# Refining an antibody against a SWIB/MDM2 domain protein

The target was a SWIB/MDM2 domain-containing protein from Sphingomonadales.

Target sequence: MAKQVKVDKTNPDAVHQQIEVSPELAAVVGEGPMARGEVVSKIWDYIRKHKLQAEDDGREIEPDETLAKVVGDKRLSMFQMTAKVNAHIRSPGQEGGGKR

Starting antibody Fv, numbered sequentially along each chain: VH: QVQLVQSGAEVKKPGSSVKVSCKASGYSSSADLIHWVRQAPGQGLEWMGVINVSHGVADYNQRFKGRVTITADESTSTAYMELSSLRSEDTAVYYCARYDFEILTIAYWGQGTLVTVSS VL: DIVMTQTPLSLSVTPGQPASISCRSSRSLLDDNGTNILHWYLQKPGQSPQLLIYKASNRFIGVPDRFSGSGSGTDFTLKISRVEAEDVGVYYCSQNLDGRFTFGQGTKLEIK

A model of the two together, with the target as the first chain:
Amino acid sequence: MAKQVKVDKTNPDAVHQQIEVSPELAAVVGEGPMARGEVVSKIWDYIRKHKLQAEDDGREIEPDETLAKVVGDKRLSMFQMTAKVNAHIRSPGQEGGGKR
Amino acid sequence: QVQLVQSGAEVKKPGSSVKVSCKASGYSSSADLIHWVRQAPGQGLEWMGVINVSHGVADYNQRFKGRVTITADESTSTAYMELSSLRSEDTAVYYCARYDFEILTIAYWGQGTLVTVSS
Amino acid sequence: DIVMTQTPLSLSVTPGQPASISCRSSRSLLDDNGTNILHWYLQKPGQSPQLLIYKASNRFIGVPDRFSGSGSGTDFTLKISRVEAEDVGVYYCSQNLDGRFTFGQGTKLEIK
């Protein structure tokens, strides 16, 4: 049987695990620590603030120079960004996480 | 715990529209992504689209050609999927599902809403 | 779209025996980190799908250790070391490499 890792969802502090962000991601979302959902929210805030949505399709993003260091410089959808952003997040206790 | 509760079953006539609701409860982040997936009787799973609840931005499977509209009300943690110009082949169970950014996929599913389209 | 092909589409297993399900994608599912964006779901009769395996080989919380996933790139396998009656249902592999989901056709597992 799989070992069940018990996460107590009735205790918000126990499930609000803070994560660290790379320097490149911090230029977009600010310095950590922060929750993973907070990272995503702040990226979207950055996109809207800097008007990075494509004019012909608001679901597509045209990264500026700063965001491109996280997601690449090619036009991409908001959904393609999630995996690329994850490369810039480090969980507590994660050591030797190289750049990727 | 995370729960997604959907609105009840519906019977619709061809050419009409249906709007299914999905209320998220339990621990939730400000960047919730709610996906919609349908399953026709005896068939597999078909992705319909996704919404970022806090920013209201949605994306769709182009197979539906603008017949689907996904919206959200952040204040009630509720997402909505509306499918217009219904056809008999739209008879299916419609699921909402919540994405998990650590797992990088859908981790939690609603109970499903049966929509039956018949004359 | 990335096409997901499962084999077999139906599987009948004597309780206690192993089962193996193959999933092949039309393109590599490795992301920029070398993470396989490939997942396995089980839909038991009359229920919503439930996550079993994420990122090719990680068991979701509460999933018994008789379930294991392996593979990389385009070829993936779900194994059940000893099938139990509660394992009956339809197994789906799924990808969302570009944020848009596609699913395999499903593999129906039955008890012989």

All structures and binding outcomes described here were predicted by computation, not measured.

## The surface around target Val40 and Trp44

The first design put phenylalanine in place of heavy-chain Asn52, which had grazed target Val40 and Met78, and leucine in place of heavy-chain Phe101, which had rested on target Val40 and Thr82. With these replacements, predicted affinity rose, and the design became the current lead.

In a shifted pose, Phe52 lay against target Val40, Trp44 and Met78, while Leu101 kept its predecessor's contacts and added target Arg36. An aromatic ring probably suited this greasy patch better than a small polar amide, although either replacement could have contributed.

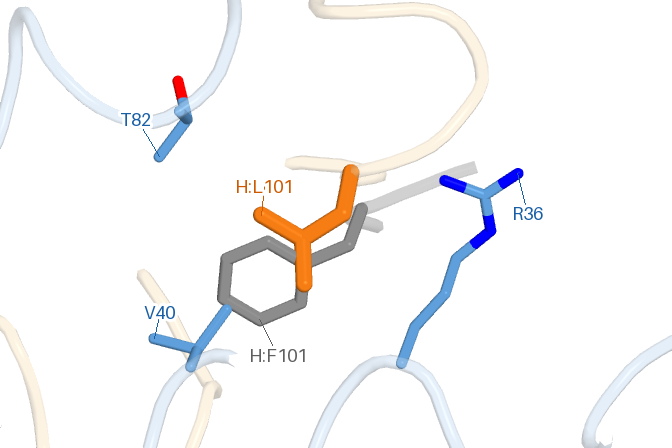
Leucine (orange) in place of heavy-chain Phe101 (gray), with target Arg36, Val40 and Thr82 (blue). Throughout, dashed lines are the polar contacts of just the one model drawn; some don't hold up in repeat predictions, and the text doesn't count them.

Next came arginine in place of heavy-chain His55, which had touched target Trp44 and hydrogen-bonded to Arg48, and phenylalanine in place of heavy-chain Ala58, which had brushed target Arg59 and Phe79. For this pair, predicted binding was higher, and both were kept.

Arg55 stayed against target Trp44 and formed a salt bridge with Asp45, while Phe58 remained peripheral. Arginine can lay its long side chain along a ring while pairing with an acid, a plausible source of the gain.

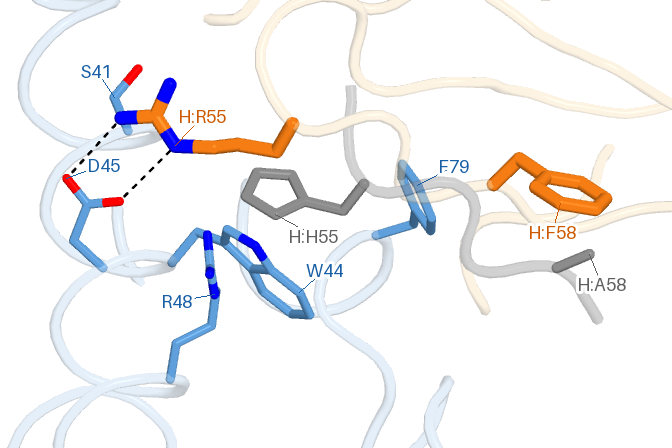
Arginine and phenylalanine in place of heavy-chain His55 and Ala58, with target Trp44, Asp45, Arg48 and Phe79.

## Around target Thr82 and Arg36

Tryptophan went in place of both heavy-chain Tyr27, which had contacted target Asp13 and His16, and heavy-chain Tyr99, which had hydrogen-bonded to target Thr82. The binder bearing them was predicted to stick far worse than the current lead. It could not be placed reliably on the target, so no new contacts could be read. The larger rings may have fitted poorly, and Tyr99's hydroxyl was gone.

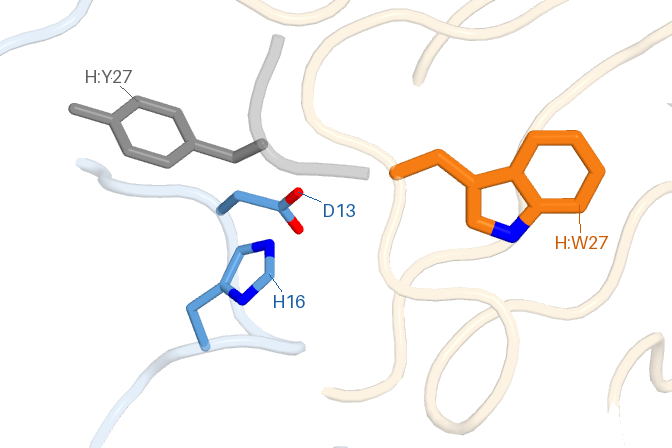
Tryptophan in place of heavy-chain Tyr27, laid onto the earlier pose, with target Asp13 and His16.

Another design put leucine in place of light-chain Ile37, which had lacked a stable contact, and histidine in place of light-chain Ile61, which had skimmed target Asp8 and Thr10. This variant was predicted to bind more strongly and became the current lead.

Leu37 just reached target Ala83, and His61 held no lasting contact. Elsewhere, heavy-chain Leu101 met target Thr82, heavy-chain Glu102 formed a salt bridge with target Arg36, and heavy-chain Leu104 met target Asn86, although light-chain Asp98 eased away from target Gln80. The benefit was probably indirect, through the seating of the third heavy-chain binding loop.

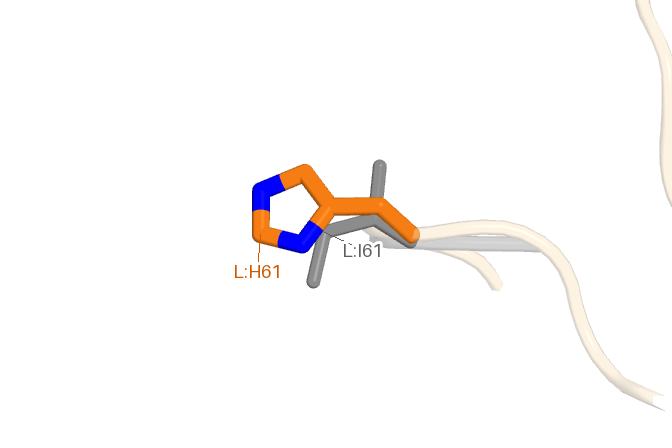
Histidine in place of light-chain Ile61, with the earlier binder laid onto the new pose.

Tyrosine in place of heavy-chain Leu101, which had sat against target Arg36, Val40 and Thr82, came with threonine in place of light-chain Leu97, at the edge of target Gln80. The computed result was a loss of binding relative to the current lead.

Tyr101 added target Val15 and Thr97 made no stable contact, but heavy-chain Glu102 lost its salt bridge. A ring at position 101 may have crowded its neighbor, consistent with the earlier gain when phenylalanine left that position.

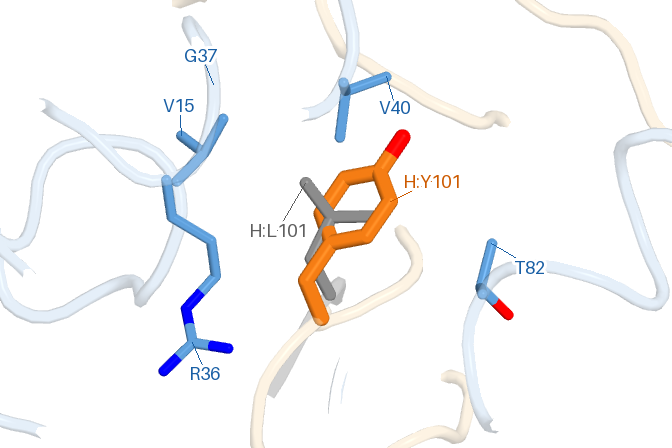
Tyrosine in place of heavy-chain Leu101, with target Val15, Arg36, Val40 and Thr82.

## Target Asp45, Phe79 and their neighbors

Arginine went in place of heavy-chain Leu33, which had leaned on target Phe79, and isoleucine in place of heavy-chain Arg55, the partner of target Trp44 and Asp45. Compared with the current lead, these produced much looser predicted binding.

The pose moved, Arg33 hydrogen-bonded to target Thr82, and Ile55 kept only target Trp44. The new bond apparently could not repay the loss of a nonpolar contact and a salt bridge.

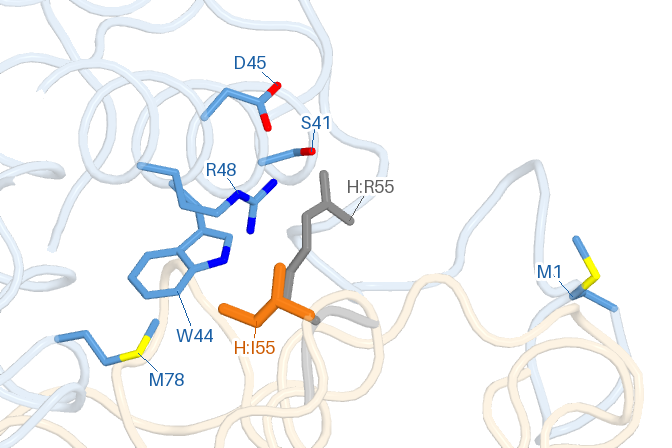
Isoleucine in place of heavy-chain Arg55, with target Trp44, Asp45 and Arg48.

The next design restored asparagine in place of heavy-chain Phe52, which had covered target Val40, Ser41, Met78 and Phe79, and put glutamine in place of heavy-chain Arg55, which had engaged target Trp44 and Asp45. With these changes, predicted affinity fell sharply.

Asn52 only skimmed the patch, while Gln55 kept target Trp44 and hydrogen-bonded to Arg48. Neutral amides seemingly could not supply the ring's packing or the arginine's charge.

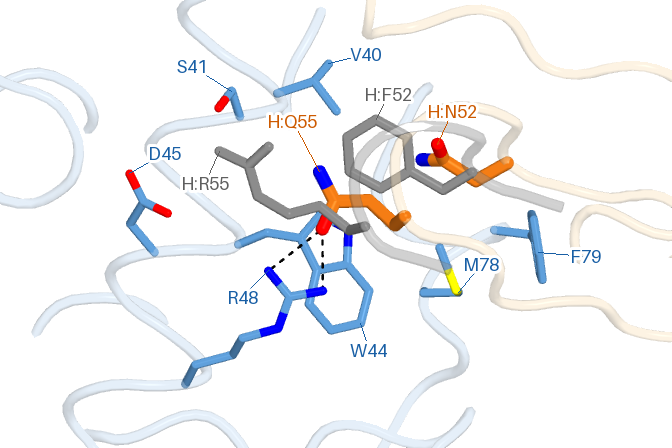
Asparagine and glutamine in place of heavy-chain Phe52 and Arg55, with target Val40, Trp44, Asp45, Arg48 and Phe79.

Asparagine in place of heavy-chain Ser30, which had grazed target Ser41, accompanied histidine in place of light-chain Asp98, which had brushed target Ser77 and Gln80. For this design, predicted binding was far lower than for the current lead.

Asn30 had no steady partner, His98 hydrogen-bonded to target Gln80, and light-chain Asn33 bonded to the backbone of target Ala83. These contacts did not explain the loss.

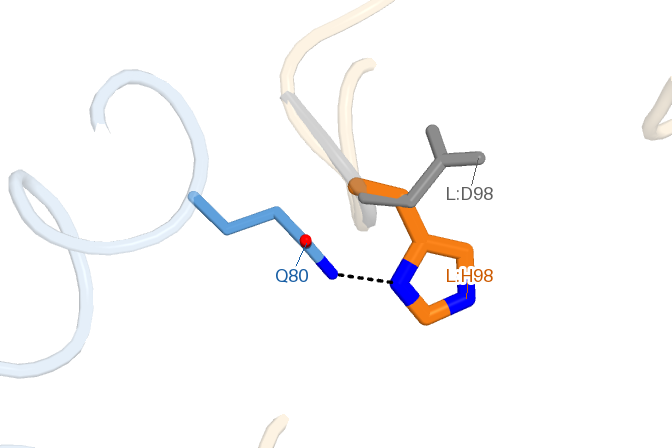
Histidine in place of light-chain Asp98, with target Gln80.

Leucine went in place of heavy-chain Asp59, which had formed a salt bridge with target Arg59 and touched Phe79, and aspartate in place of heavy-chain Tyr99, the partner of target Thr82. This binder was expected to hold far less well than the current lead, and no reliable pose emerged. Leucine could not pair with a charge, and aspartate probably lacked tyrosine's reach.

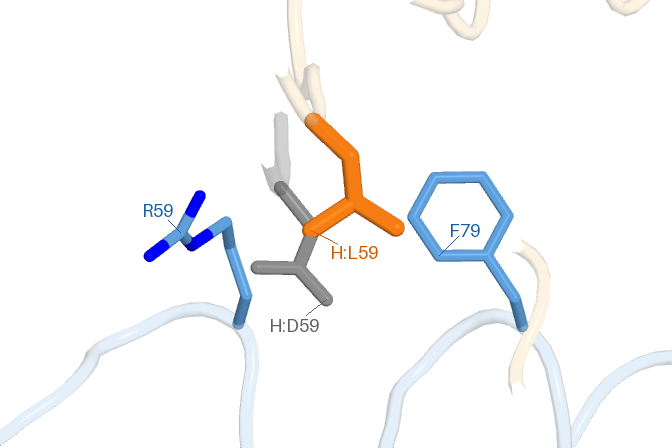
Leucine in place of heavy-chain Asp59, with target Arg59 and Phe79.

## The edges near target Val15, Arg36 and Asn86

Isoleucine went in place of both heavy-chain Ser28, which had touched target Val15, and heavy-chain Val57, which had nestled among target Trp44, Met78 and Phe79. The variant was modelled as binding less strongly than the current lead.

Ile28 merely grazed target Val5, and Ile57 exchanged target Met78 for Arg59. Even one extra carbon may have spoiled a snug fit at position 57.

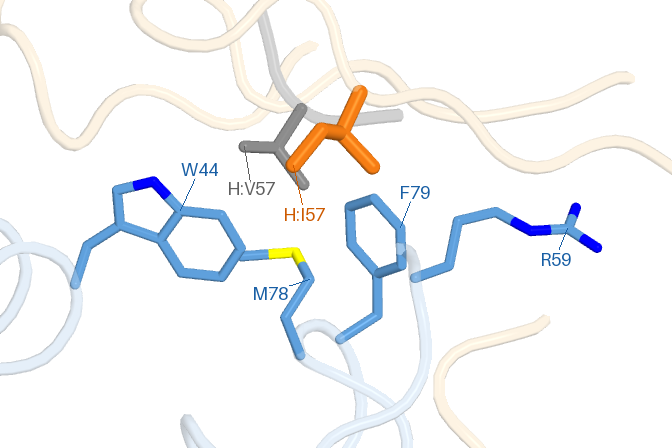
Isoleucine in place of heavy-chain Val57, with target Trp44, Arg59, Met78 and Phe79.

Aspartate in place of heavy-chain Ser28, beside target Val15, was paired with methionine in place of heavy-chain Leu104, which had rested on target Ala83 and Asn86. The predicted result was a large loss relative to the current lead.

Asp28 moved to target His16 and Met104 kept the leucine's partners, but heavy-chain Glu102 lost its salt bridge and heavy-chain Arg55 approached the similarly charged target Arg48. These indirect changes may have carried the cost.

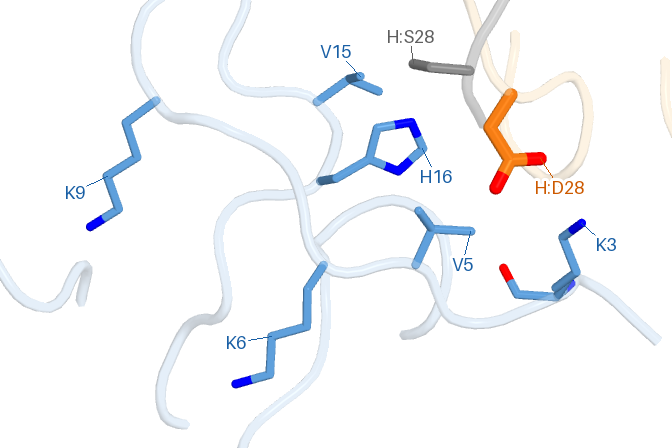
Aspartate in place of heavy-chain Ser28, with target Lys6, Lys9, Val15 and His16.

Isoleucine in place of heavy-chain Arg55 returned, now with lysine in place of heavy-chain Glu102. The old residues had formed salt bridges with target Asp45 and Arg36, respectively. Against the current lead, the pair gave far looser computed binding.

Ile55 still touched target Trp44 and Lys102 still touched target Arg36, but both bridges were gone. Contact without complementary charge appeared insufficient, and lysine may also have repelled the arginine.

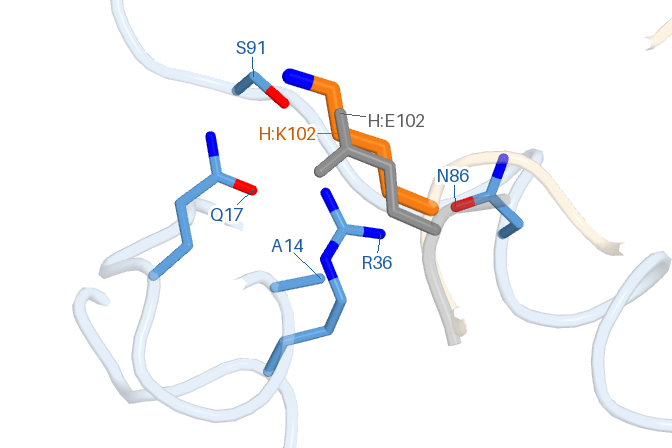
Lysine in place of heavy-chain Glu102, with target Gln17, Arg36 and Asn86.

Tyrosine went in place of heavy-chain Ser54, which had lightly touched target Ser41, and glutamine in place of heavy-chain Leu104, which had covered target Ala83 and Asn86. Through these replacements, predicted affinity dropped steeply.

In an altered pose, Tyr54 pressed on target Ser41, Gln104 scarcely reached target Ala83, and heavy-chain Tyr99 lost its packing against target Thr82. A polar side chain at position 104 may have unseated the loop.

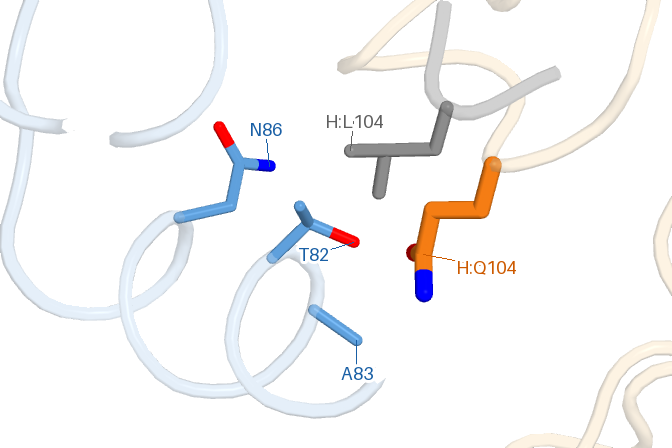
Glutamine in place of heavy-chain Leu104, with target Thr82, Ala83 and Asn86.

## The central patch and its rim

Tyrosine in place of heavy-chain Gly26, which had no regular target contact, came with glycine in place of heavy-chain Phe52, which had spanned target Val40, Ser41, Met78 and Phe79. For this combination, predicted binding was far lower than for the current lead. No dependable pose was found, but removing the central ring was a likely cause.

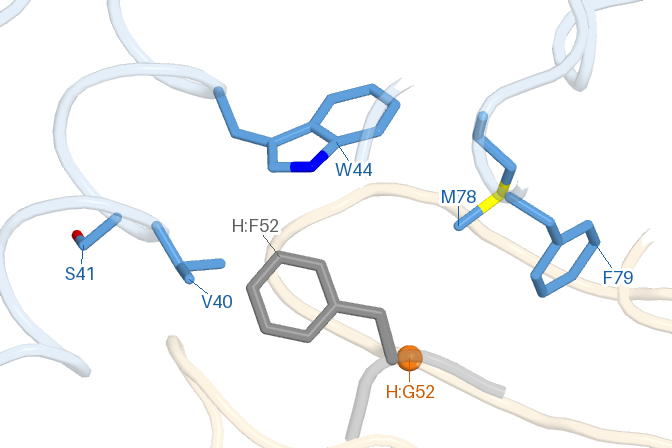
Glycine in place of heavy-chain Phe52, with target Val40, Ser41, Trp44, Met78 and Phe79.

Proline went in place of heavy-chain Ser28, which had met target Val15, and asparagine in place of light-chain Asp31, which had grazed target Ala83. This binder was predicted to stick about as well as the current lead, which was retained.

Pro28 brushed target His16, Asn31 remained marginal, and heavy-chain Ser29 took over the contact with target Val15. That handover may have cushioned the change.

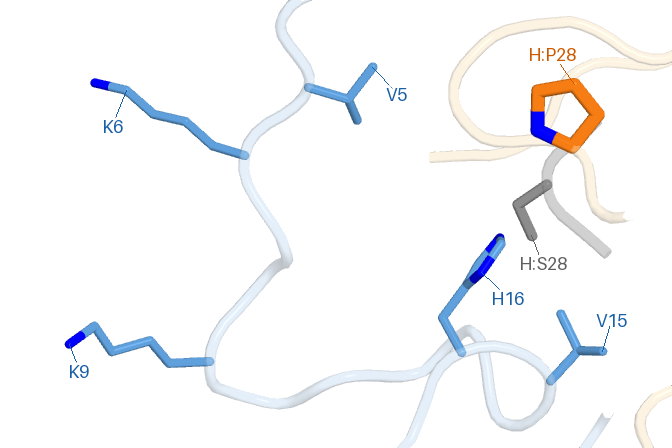
Proline in place of heavy-chain Ser28, with target Val5, Val15 and His16.

Arginine in place of heavy-chain Ser29, at the fringe of target Val15, joined valine in place of heavy-chain Phe52, which had lain across target Val40, Ser41, Met78 and Phe79. The variant was computed to bind much less strongly than the current lead.

Arg29 found no stable partner, and Val52 reached only target Val40 and Phe79. As with asparagine and glycine, the result suggested that position 52 needed size as well as nonpolar character.

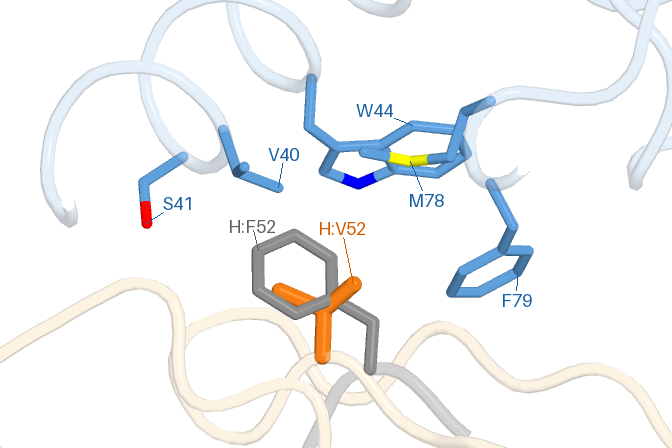
Valine in place of heavy-chain Phe52, with target Val40, Ser41, Met78 and Phe79.

Methionine went in place of heavy-chain Arg55, which had held target Trp44 and Asp45, and serine in place of heavy-chain Arg98, which had no persistent target contact. The modelled result was a large loss of binding relative to the current lead.

The pose changed, Met55 kept target Trp44 without the salt bridge, and Ser98 stayed out of contact. Length without charge seemed inadequate at position 55, although Arg98 may also have supported its own loop.

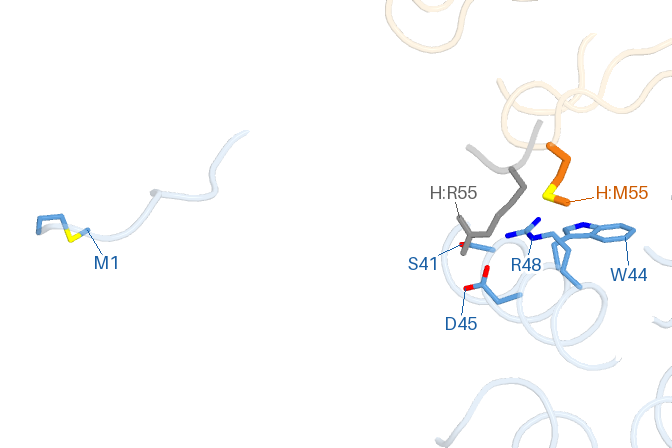
Methionine in place of heavy-chain Arg55, with target Trp44, Asp45 and Arg48.

Isoleucine in place of heavy-chain Ser28, the neighbor of target Val15, was combined with tyrosine in place of heavy-chain Glu102, the salt-bridge partner of target Arg36. Compared with the current lead, they produced much looser predicted binding.

Ile28 lost steady contact, while Tyr102 lay against target Arg36 in a shifted pose. Heavy-chain Asp100 took up a salt bridge with that arginine, but the rearrangement apparently did not offset packing lost elsewhere.

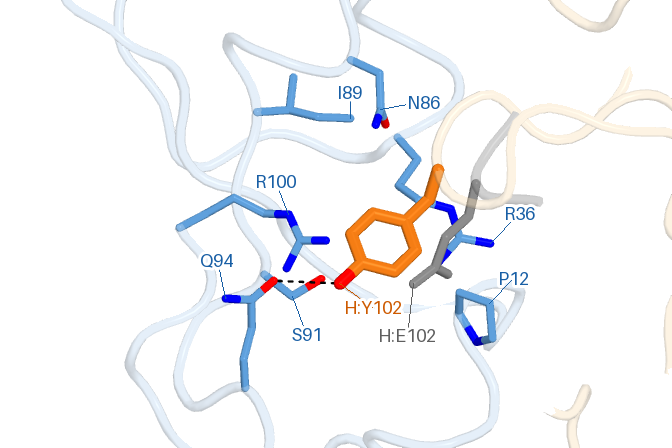
Tyrosine in place of heavy-chain Glu102, with target Arg36, Asn86 and Ser91.

## The interface as a whole

The fourth design was the best overall, with far better predicted binding than the start. It carried heavy-chain Phe52, Arg55, Phe58 and Leu101, and light-chain Leu37 and His61.

Final sequence: VH: QVQLVQSGAEVKKPGSSVKVSCKASGYSSSADLIHWVRQAPGQGLEWMGVIFVSRGVFDYNQRFKGRVTITADESTSTAYMELSSLRSEDTAVYYCARYDLEILTIAYWGQGTLVTVSS VL: DIVMTQTPLSLSVTPGQPASISCRSSRSLLDDNGTNLLHWYLQKPGQSPQLLIYKASNRFHGVPDRFSGSGSGTDFTLKISRVEAEDVGVYYCSQNLDGRFTFGQGTKLEIK

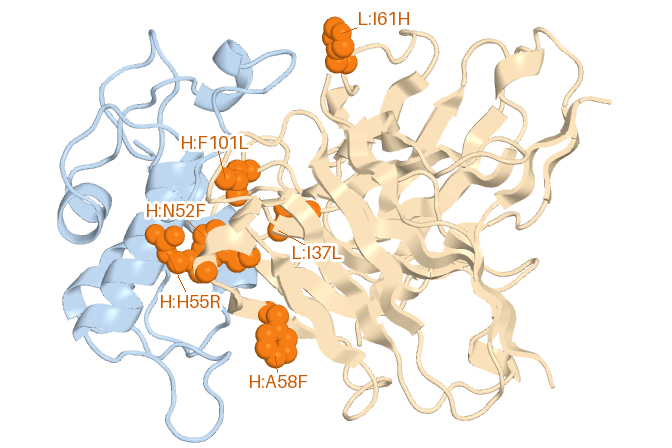
The final complex, with the target pale blue, the binder pale orange and the replaced side chains as orange spheres.

Because replacements came in pairs, preferences at single positions remained inferences. The predictions favored a nonpolar center over target Val40, Trp44, Met78 and Phe79, built from a large aromatic ring at heavy-chain position 52 and the aliphatic heavy-chain Leu33, Val50 and Val57. Alongside it, they favored heavy-chain Tyr99 hydrogen-bonding to target Thr82, with leucines at heavy-chain positions 101 and 104.

Around that center, the predictions favored complementary charges: heavy-chain Arg55 with target Asp45, heavy-chain Asp59 with target Arg59, and heavy-chain Glu102 with target Arg36. Light-chain Asp32 also paired with target Lys84 but was never varied.

The heavy-chain changes to avoid, by these predictions, were shrinking position 52, removing those paired charges, replacing Tyr99, putting a ring at 101, and making 33 or 104 polar. New contacts at the rim did not rescue predicted binding when the central packing or the salt bridges gave way.